# Fitting a minibinder to a Daphnia cytochrome b5 domain protein

A tryptophan, with its broad indole ring, stands out among the charged side chains at this site on the target, a cytochrome b5 heme-binding domain-containing protein from Daphnia. A 68-residue minibinder faces it with helices 3 and 4. Every structure and effect on binding described here comes from computation, not experiment.

Target sequence: MNTSITDIDLSSLKKALTTATLSQQMVSLASNTFRLAASAITRLQQQQQREAELASLAHLPEYSLEQVSWHDQEDDCWIVLNDKVYNVTKLIHNHPGGSEVMMEQAGRDATLAFRSVGHSIDTIEQVDEFLVGILPAKERIYLRPAK

Starting binder: SLLEDIRRLFYELVPDLPEEYRRELERARTPEEIFDLHKRVLRELGLSEEISYEFVRRYYRIMYEYSQ

Folding the sequences together gives this model.
């Protein structure tokens, strides 16, 4: 049997390529595991933030979306944002450029409309002073326990 | 579609909807028009509080699902 340098070189080359492939697979697995762990930590932090927010709102009255729907006039205007109920009547009167846009959402859950327009953090913070209530647990979409 | 799902919800909760309201429901072009019709039907027909509550709750669930 004639053992050539080519046979030895092919065996060594195949082993090197196999070793490199395994190293790449192990690096990829470690990277994916890190991303999954980071995602899990982020979800846990978000859940804890939602639970803390719910606790801070526990003293507020509950208003159903049906009850909110009747507050749809310029002199009696409520909206819902992220499961929270706001009486924005005074905001409409003090913000002449935005009264028509706000009246389109009068008596409604405005979360999706505000999300699609991309309202600034400043606008969201202005609404916070008009907080009057929270939705009942059965109606909440955003402030729910994870599960 | 979004409008068809909201119409089905309306019929599910109010299966004996009088013809005048049914025609309005079929003519509605936006979810908001159907929501306003629901408020009027509530007032004029005296629908049960449970039906009213379930319509509004599920209406917003449908809107949320289509936004995803």
């Amino acid at each position: 049997m004639n053992t050539s340098i080519t046979d030895i070189d092919l065996s060594s080359l195949k082993k090197a390529l196999t070793t490199a492939t395994l190293s790449q697979q192990m690096v990829s697995l470690a990277s994916n595991t890190f991303r999954l762990a980071a995602s899990a930590i982020t979800r846990l932090q978000q859940q804890q933030q939602r639970e803390a927010e719910l606790a801070s709102l526990a003293h507020l009255p509950e208003y159903s979306l049906e009850q909110v729907s009747w507050h749809d006039q310029e002199d009696d205007c409520w909206i819902v944002l992220n499961d929270k109920v706001y009486n924005v009547t005074k905001l409409i009167h003090n913000h002449p450029g935005g009264s028509e846009v706000m009246m389109e959402q009068a008596g409604r859950d405005a979360t999706l409309a505000f999300r699609s327009v991309g309202h600034s953090i400043d606008t969201i913070e202005q609404v916070d002073e008009f907080l009057v209530g929270i939705l009942p647990a059965k109606e909440r979409i955003y402030l729910r326990p994870a599960k | 579609s979004l409008l068809e799902d909201i119409r089905r919800l309306f019929y599910e909760l109010v299966p004996d909807l009088p013809e005048e309201y049914r025609r309005e429901l079929e003519r509605a072009r936006t979810p908001e028009e159907i929501f306003d019709l629901h408020k009027r039907v509530l007032r004029e027909l005296g629908l049960s509080e449970e039906i009213s509550y379930e319509f509004v709750r599920r209406y917003y669930r449908i809107m949320y699902e289509y936004s995803q």

Each variant is made from the parent, the best design so far. Target residues are marked as such; all others are the binder's.

## The two contact helices

On helix 4, Y53 lies against target S64, K138 and E139, hydrogen-bonding to the last. Y60 touches target L65 and D109, hydrogen-bonding to the aspartate's backbone. Does the variant with Y53V and Y60I gain or lose affinity?

It is predicted to lose a great deal, and no reliable bound arrangement emerges. Two smaller aliphatic side chains probably cannot replace the rings and their hydrogen bonds, though either mutation could be responsible.

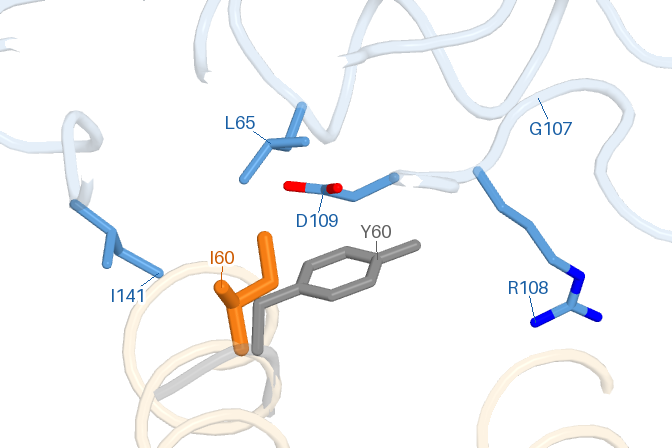
Y60I overlaid on the parent's pose near target L65 and D109, with the old side chain gray, the new one orange and target residues blue. In every panel, a dashed line is a polar contact in that particular model; the text follows the consensus of the predictions, so the two can differ.

K39, on helix 3, rests on target S69 and W70, hydrogen-bonds to that serine's backbone and forms a salt bridge with target D72. E54 pairs with target K138. Imagine a variant differing only by K39V and E54Q: how would its affinity compare?

Its computed affinity is far lower, and the binder cannot be placed with confidence. Each mutation removes a charge from a salt bridge, a plausible cause.

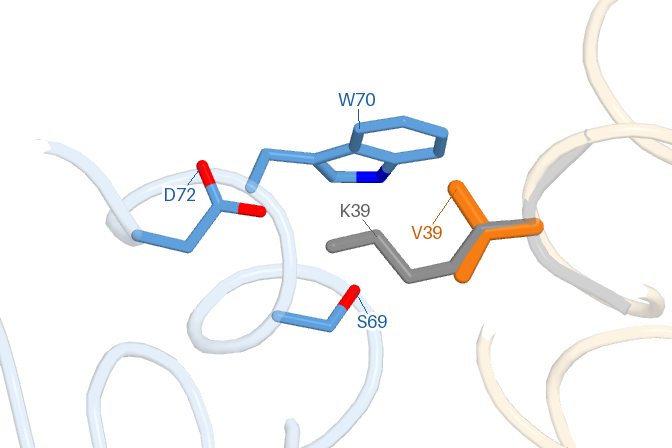
K39V overlaid on the parent's pose, beside target S69, W70 and D72.

E32 leans on target R108. How should E32Q rank against the parent?

The two are level in predicted binding. Glutamine keeps the same contact, suggesting that a negative charge is dispensable here.

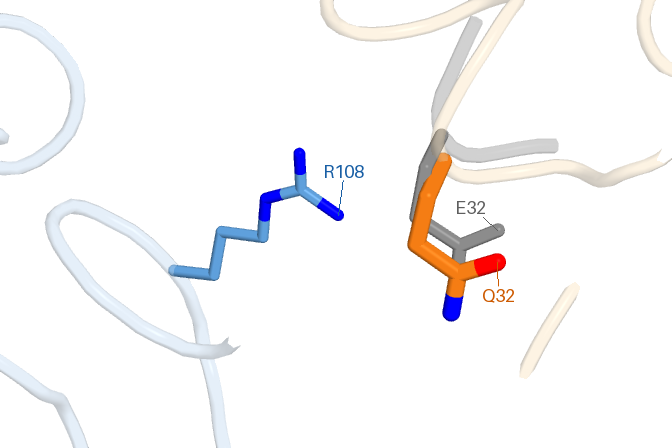
E32Q beside target R108.

## The middle and rim of the interface

V56 sits against target L65 and E66. Is V56I likely to make the binder stickier?

Yes, predicted binding improves, and V56I is carried forward. Isoleucine touches the same residues, and its extra carbon probably fills the space against them more fully. The gain comes even though F35 loses contact with target S69.

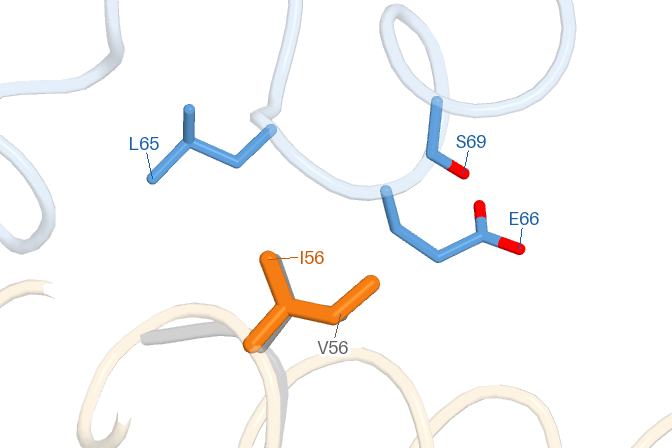
V56I with target L65, E66 and S69.

L42 only grazes target W70, as M63 does target L112. Is it true that L42K with M63E would impair recognition?

No, modelled recognition improves greatly, and both mutations join the parent. E63 now rests against target L112, K42 brushes target E66 and W70, and F35 regains target S69. Charged side chains may suit these peripheral positions better than hydrophobic ones, but such modest contact changes hardly explain the size of the gain or show which mutation supplies it.

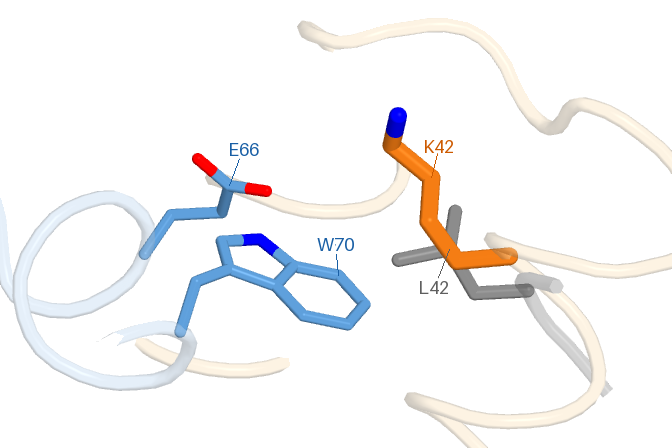
L42K near target E66 and W70.

E32 still lies against target R108. Does E32Y lose or gain affinity?

Neither, by prediction, so the parent stays. Tyrosine keeps that contact and adds a hydrogen bond to target Q105, which may do little more than replace bonds to water.

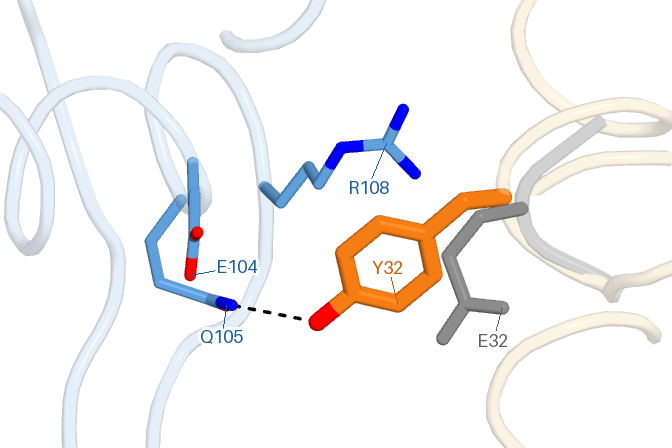
E32Y with target E104, Q105 and R108.

## Charges and rings along helix 4

In this parent, Y53 touches target S64 and E139, while R61 lies near another positive charge, target R144. Picture the binder with Y53R and R61E: how would its affinity compare?

Predicted affinity is higher, and this variant becomes the parent. R53 lies along target S64 and E66 and forms a salt bridge with target E139, while E61 pairs with target R144 and K147. Better charge matching is the likely reason, although neither mutation is tested alone.

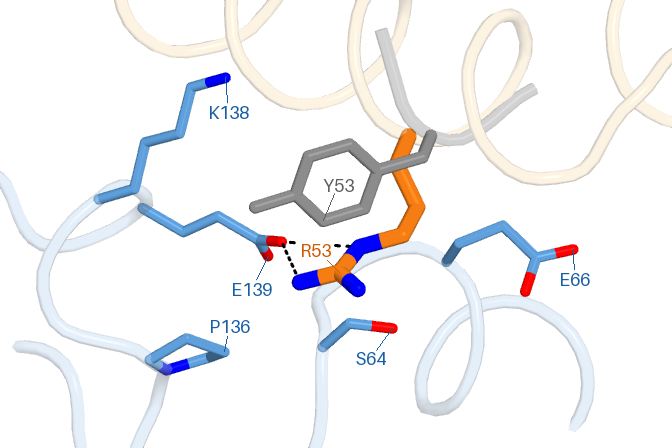
Y53R among target S64, E66, K138 and E139.

Y60 contacts target L65, R108 and D109 and retains its backbone hydrogen bond. E61 bridges to target R144 and K147. Where should Y60F with E61N rank against the parent?

Far below it in computed binding, with no dependable model of the complex. Phenylalanine lacks the hydrogen-bonding hydroxyl and asparagine lacks the charge; either loss might account for the drop.

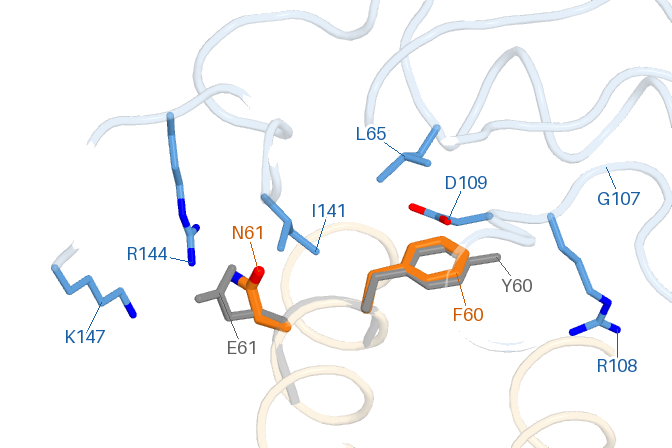
Y60F and E61N overlaid on the parent's pose, with target L65, D109, R144 and K147.

Y64 rests on target I141 and Y142. Is Y64F likely to make the binder hold more tightly?

No, expected binding is about the same, and tyrosine stays. Phenylalanine touches both residues too, so the hydroxyl appears to add little here.

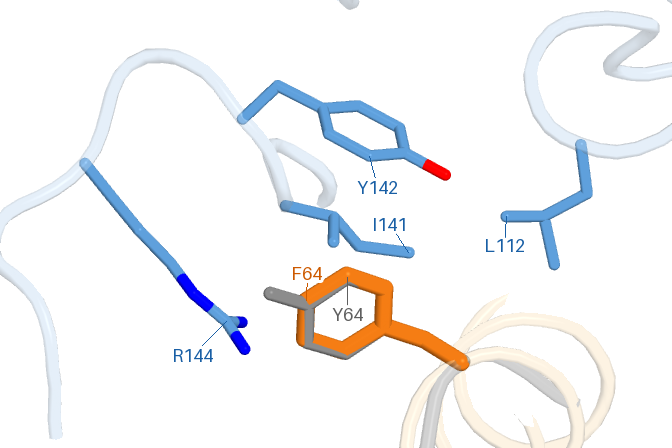
Y64F with target L112, I141 and Y142.

E63 touches target L112, whereas E65 has no consistent partner on the target. Would E63K with E65Q impair recognition?

No, predicted recognition holds steady, and the parent is kept. K63 only skims target L112, and Q65 still has no partner. Tolerance of the reversed charge suggests that position 63 does not specifically need an acid.

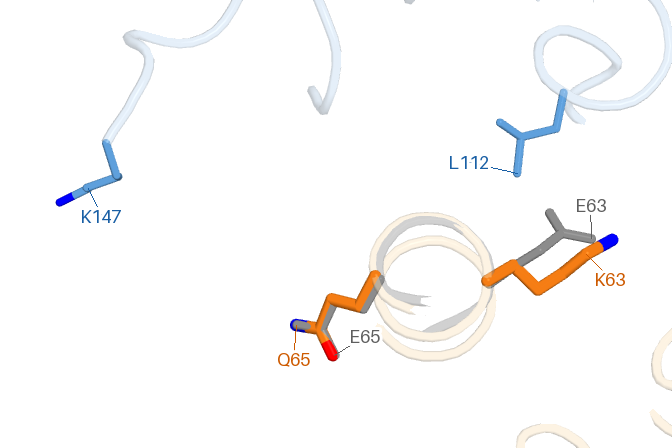
E63K and E65Q with target L112 and K147.

## Across both helices, from target W70 to target Y142

K39 engages target S69, W70 and D72, and Y60 meets target L65, R108 and D109. Does combining K39R and Y60R gain or lose affinity?

The prediction is a large loss. R39 keeps the salt bridge to target D72 but leaves target S69 and W70, bonding to the backbone of target A106 near the positive target R108. R60 pairs with target D83 and D109. Other contacts form too, but R53 loses its bridge to target E139. The arginines seem to rearrange the interface, with new salt bridges failing to compensate.

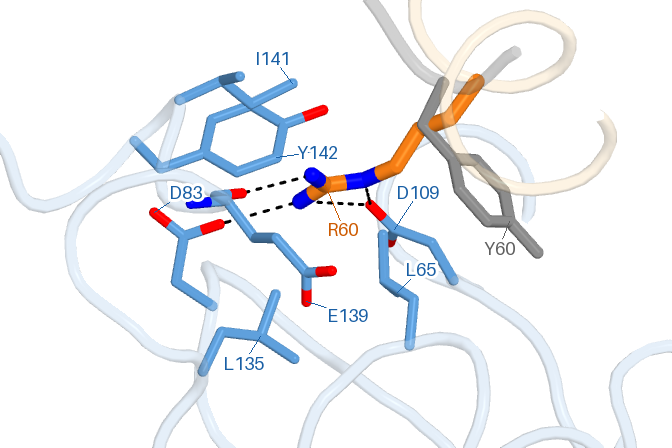
Y60R among target L65, D83, D109 and E139.

R57 lies against target K138 and E139, despite sharing the lysine's charge, and Y60 hydrogen-bonds to the backbone of target D109. Suppose only R57Y and Y60M are introduced: how would affinity compare?

It is predicted to be much lower, and the binder's placement becomes uncertain. Any relief of repulsion is presumably outweighed by losing the ring and hydroxyl at position 60, the arginine's contacts, or both.

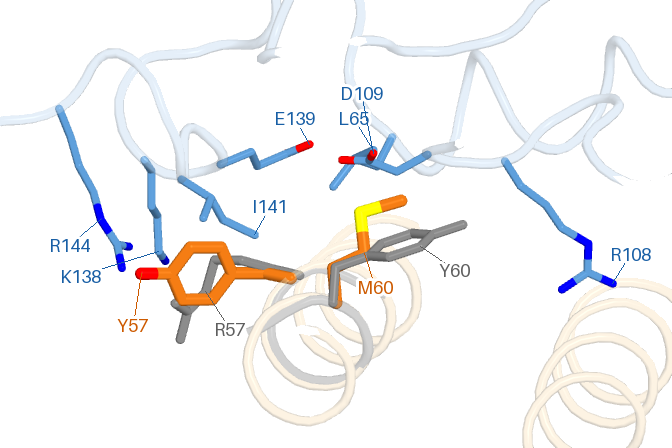
Y60M and R57Y overlaid on the parent's pose, near target L65, D109, K138 and E139.

K39 bonds to target S69 and D72 beside target W70, while Y64 covers target I141 and Y142. How should K39R with Y64R rank?

Far below the parent in modelled binding. R39 retains only packing against target S69, and R64 only against target I141. R53 and R57 both lose target E139. Arginine's bulkier tip may fit poorly where lysine does, though the missing ring could also matter.

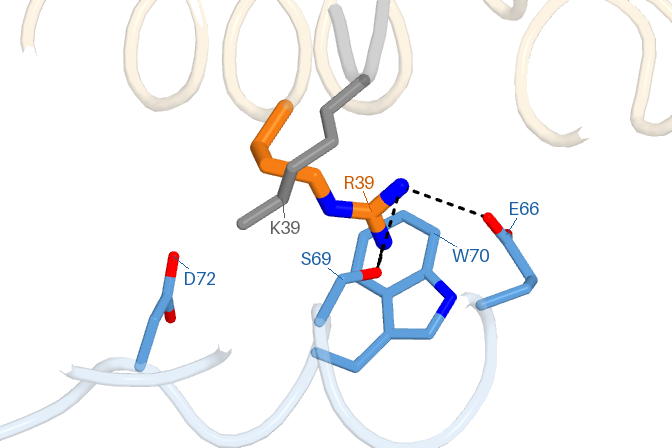
K39R with target E66, S69, W70 and D72.

K39 has the same partners, target S69, W70 and D72. Is K39V on its own likely to make the binder stickier?

No, it is predicted to be far less sticky, with no trustworthy bound structure. This time the effect belongs to position 39 alone. Short, uncharged valine can supply neither the salt bridge nor the side-chain hydrogen bond, which probably explains it.

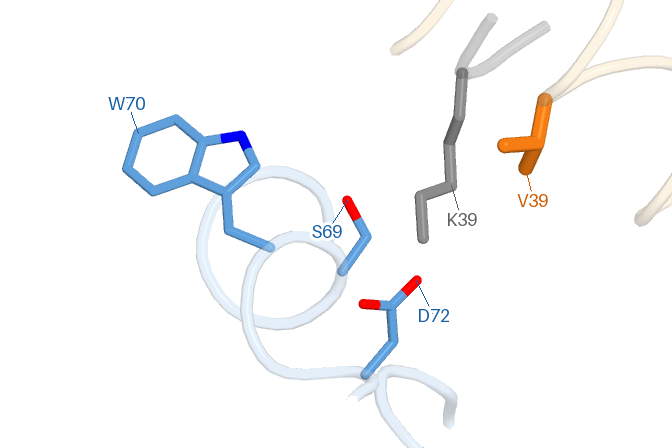
K39V beside target S69, W70 and D72.

E54 forms a salt bridge with target K138, and Y64 lies on target I141 and Y142. Is it true that E54L with Y64K would impair recognition?

True, computed recognition suffers greatly. L54 makes no lasting contact, and E61 loses its bridge to target R144. K64 still reaches both of the ring's partners. Lost charge pairs, poorer hydrophobic packing or both may be responsible.

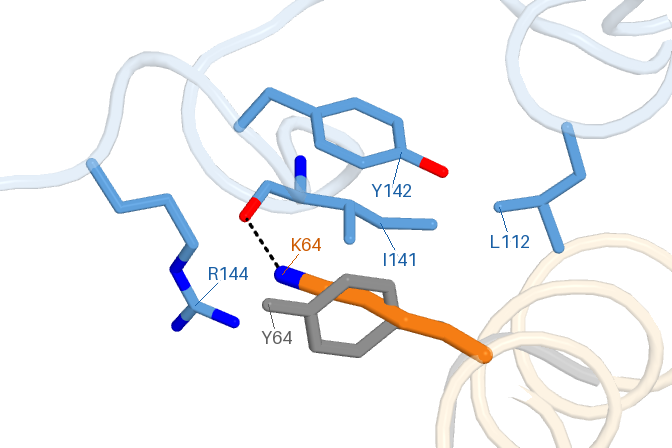
Y64K with target I141, Y142 and R144.

F35 touches target S69 and R108, and I56 touches target L65 and E66. Does the variant with F35D and I56V lose or gain affinity?

It loses heavily in predicted affinity. D35 forms a salt bridge with target R108, but V56 reaches only target L65, and E32 and K39 each lose some packing. The added charge pair apparently cannot make up for the smaller side chains.

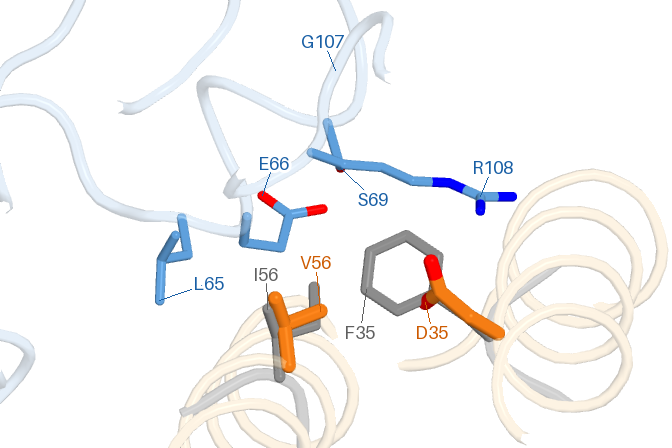
I56V and F35D with target L65, E66, S69 and R108.

R53 runs along target S64 and E66 and pairs with target E139; Y64 meets target I141 and Y142. Imagine R53N and Y64A together: how would affinity compare?

Expected affinity falls far below the parent's. N53 has no salt bridge and scarcely reaches target S64 and E66, while A64 keeps only target I141. E32 and F35 also lose contacts. Both replacements look too short to maintain the original fit.

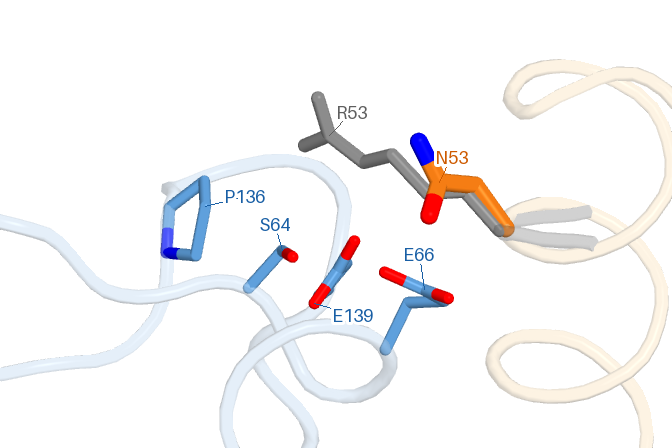
R53N near target S64, E66 and E139.

D36 pairs with target R108, while Y60 sits against target L65, R108 and D109. Where should D36R with Y60R rank?

Far below the parent, by prediction. R36 finds no stable partner. R60 again pairs with target D83 and D109 and bonds to the backbone of target E139, a residue that R53 and R57 both lose. R53 bridges to target E66 instead, and Y59 picks up target R108. The charge reversal at position 36, the shifted helix 4 contacts or both could underlie the loss.

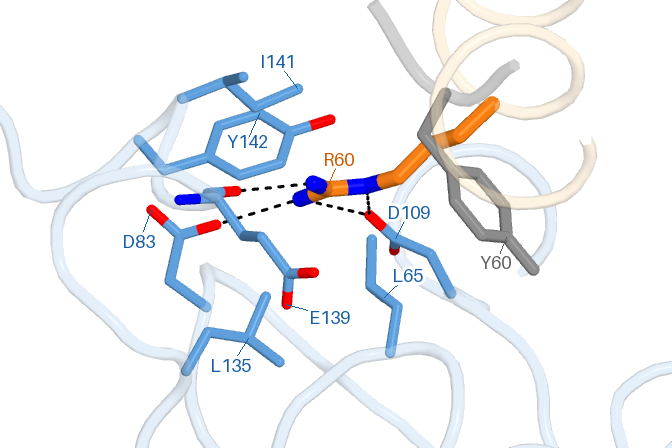
Y60R with target D83, D109, E139 and I141.

## The interface as a whole

The best design carries L42K, Y53R, V56I, R61E and M63E. Its interface is confidently modelled, and it is predicted to bind far better than the starting binder.

Final binder: SLLEDIRRLFYELVPDLPEEYRRELERARTPEEIFDLHKRVKRELGLSEEISREFIRRYYEIEYEYSQ

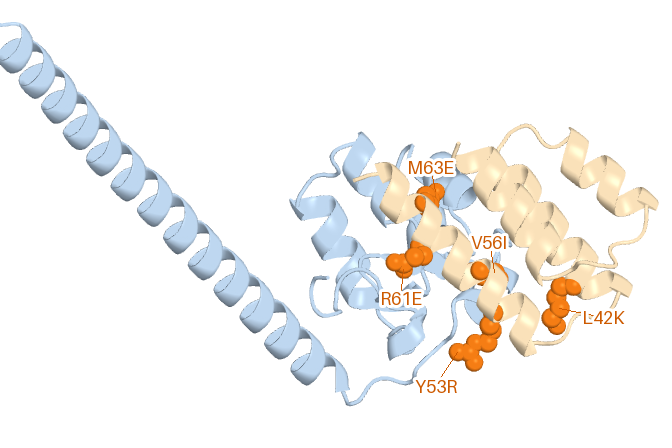
The final complex, with the target pale blue, the binder pale orange and side chains that differ from the start as orange spheres.

On helix 3, the predictions favor lysine at position 39, where it meets target S69, W70 and D72. They also support retaining F35 and an acid at position 36 near target R108, although that evidence comes from paired mutations.

On helix 4, they favor isoleucine over valine at position 56, against target L65 and E66. They also favor tyrosine at position 60, reaching the backbone of target D109, and an aromatic ring at position 64, against target I141 and Y142. Every variant lacking either feature fares much worse, but each carries a second mutation. The preferred charges complement their neighbors: R53 by target E139, E54 by target K138, and E61 by target R144 and K147.

At the rim, K42 and E63 are favored as a pair, though position 63 also tolerates lysine, and position 32 accepts glutamine or tyrosine. The predictions argue against shortening the main contact side chains, putting arginine at positions 39 or 60, and giving up close packing simply to add a salt bridge.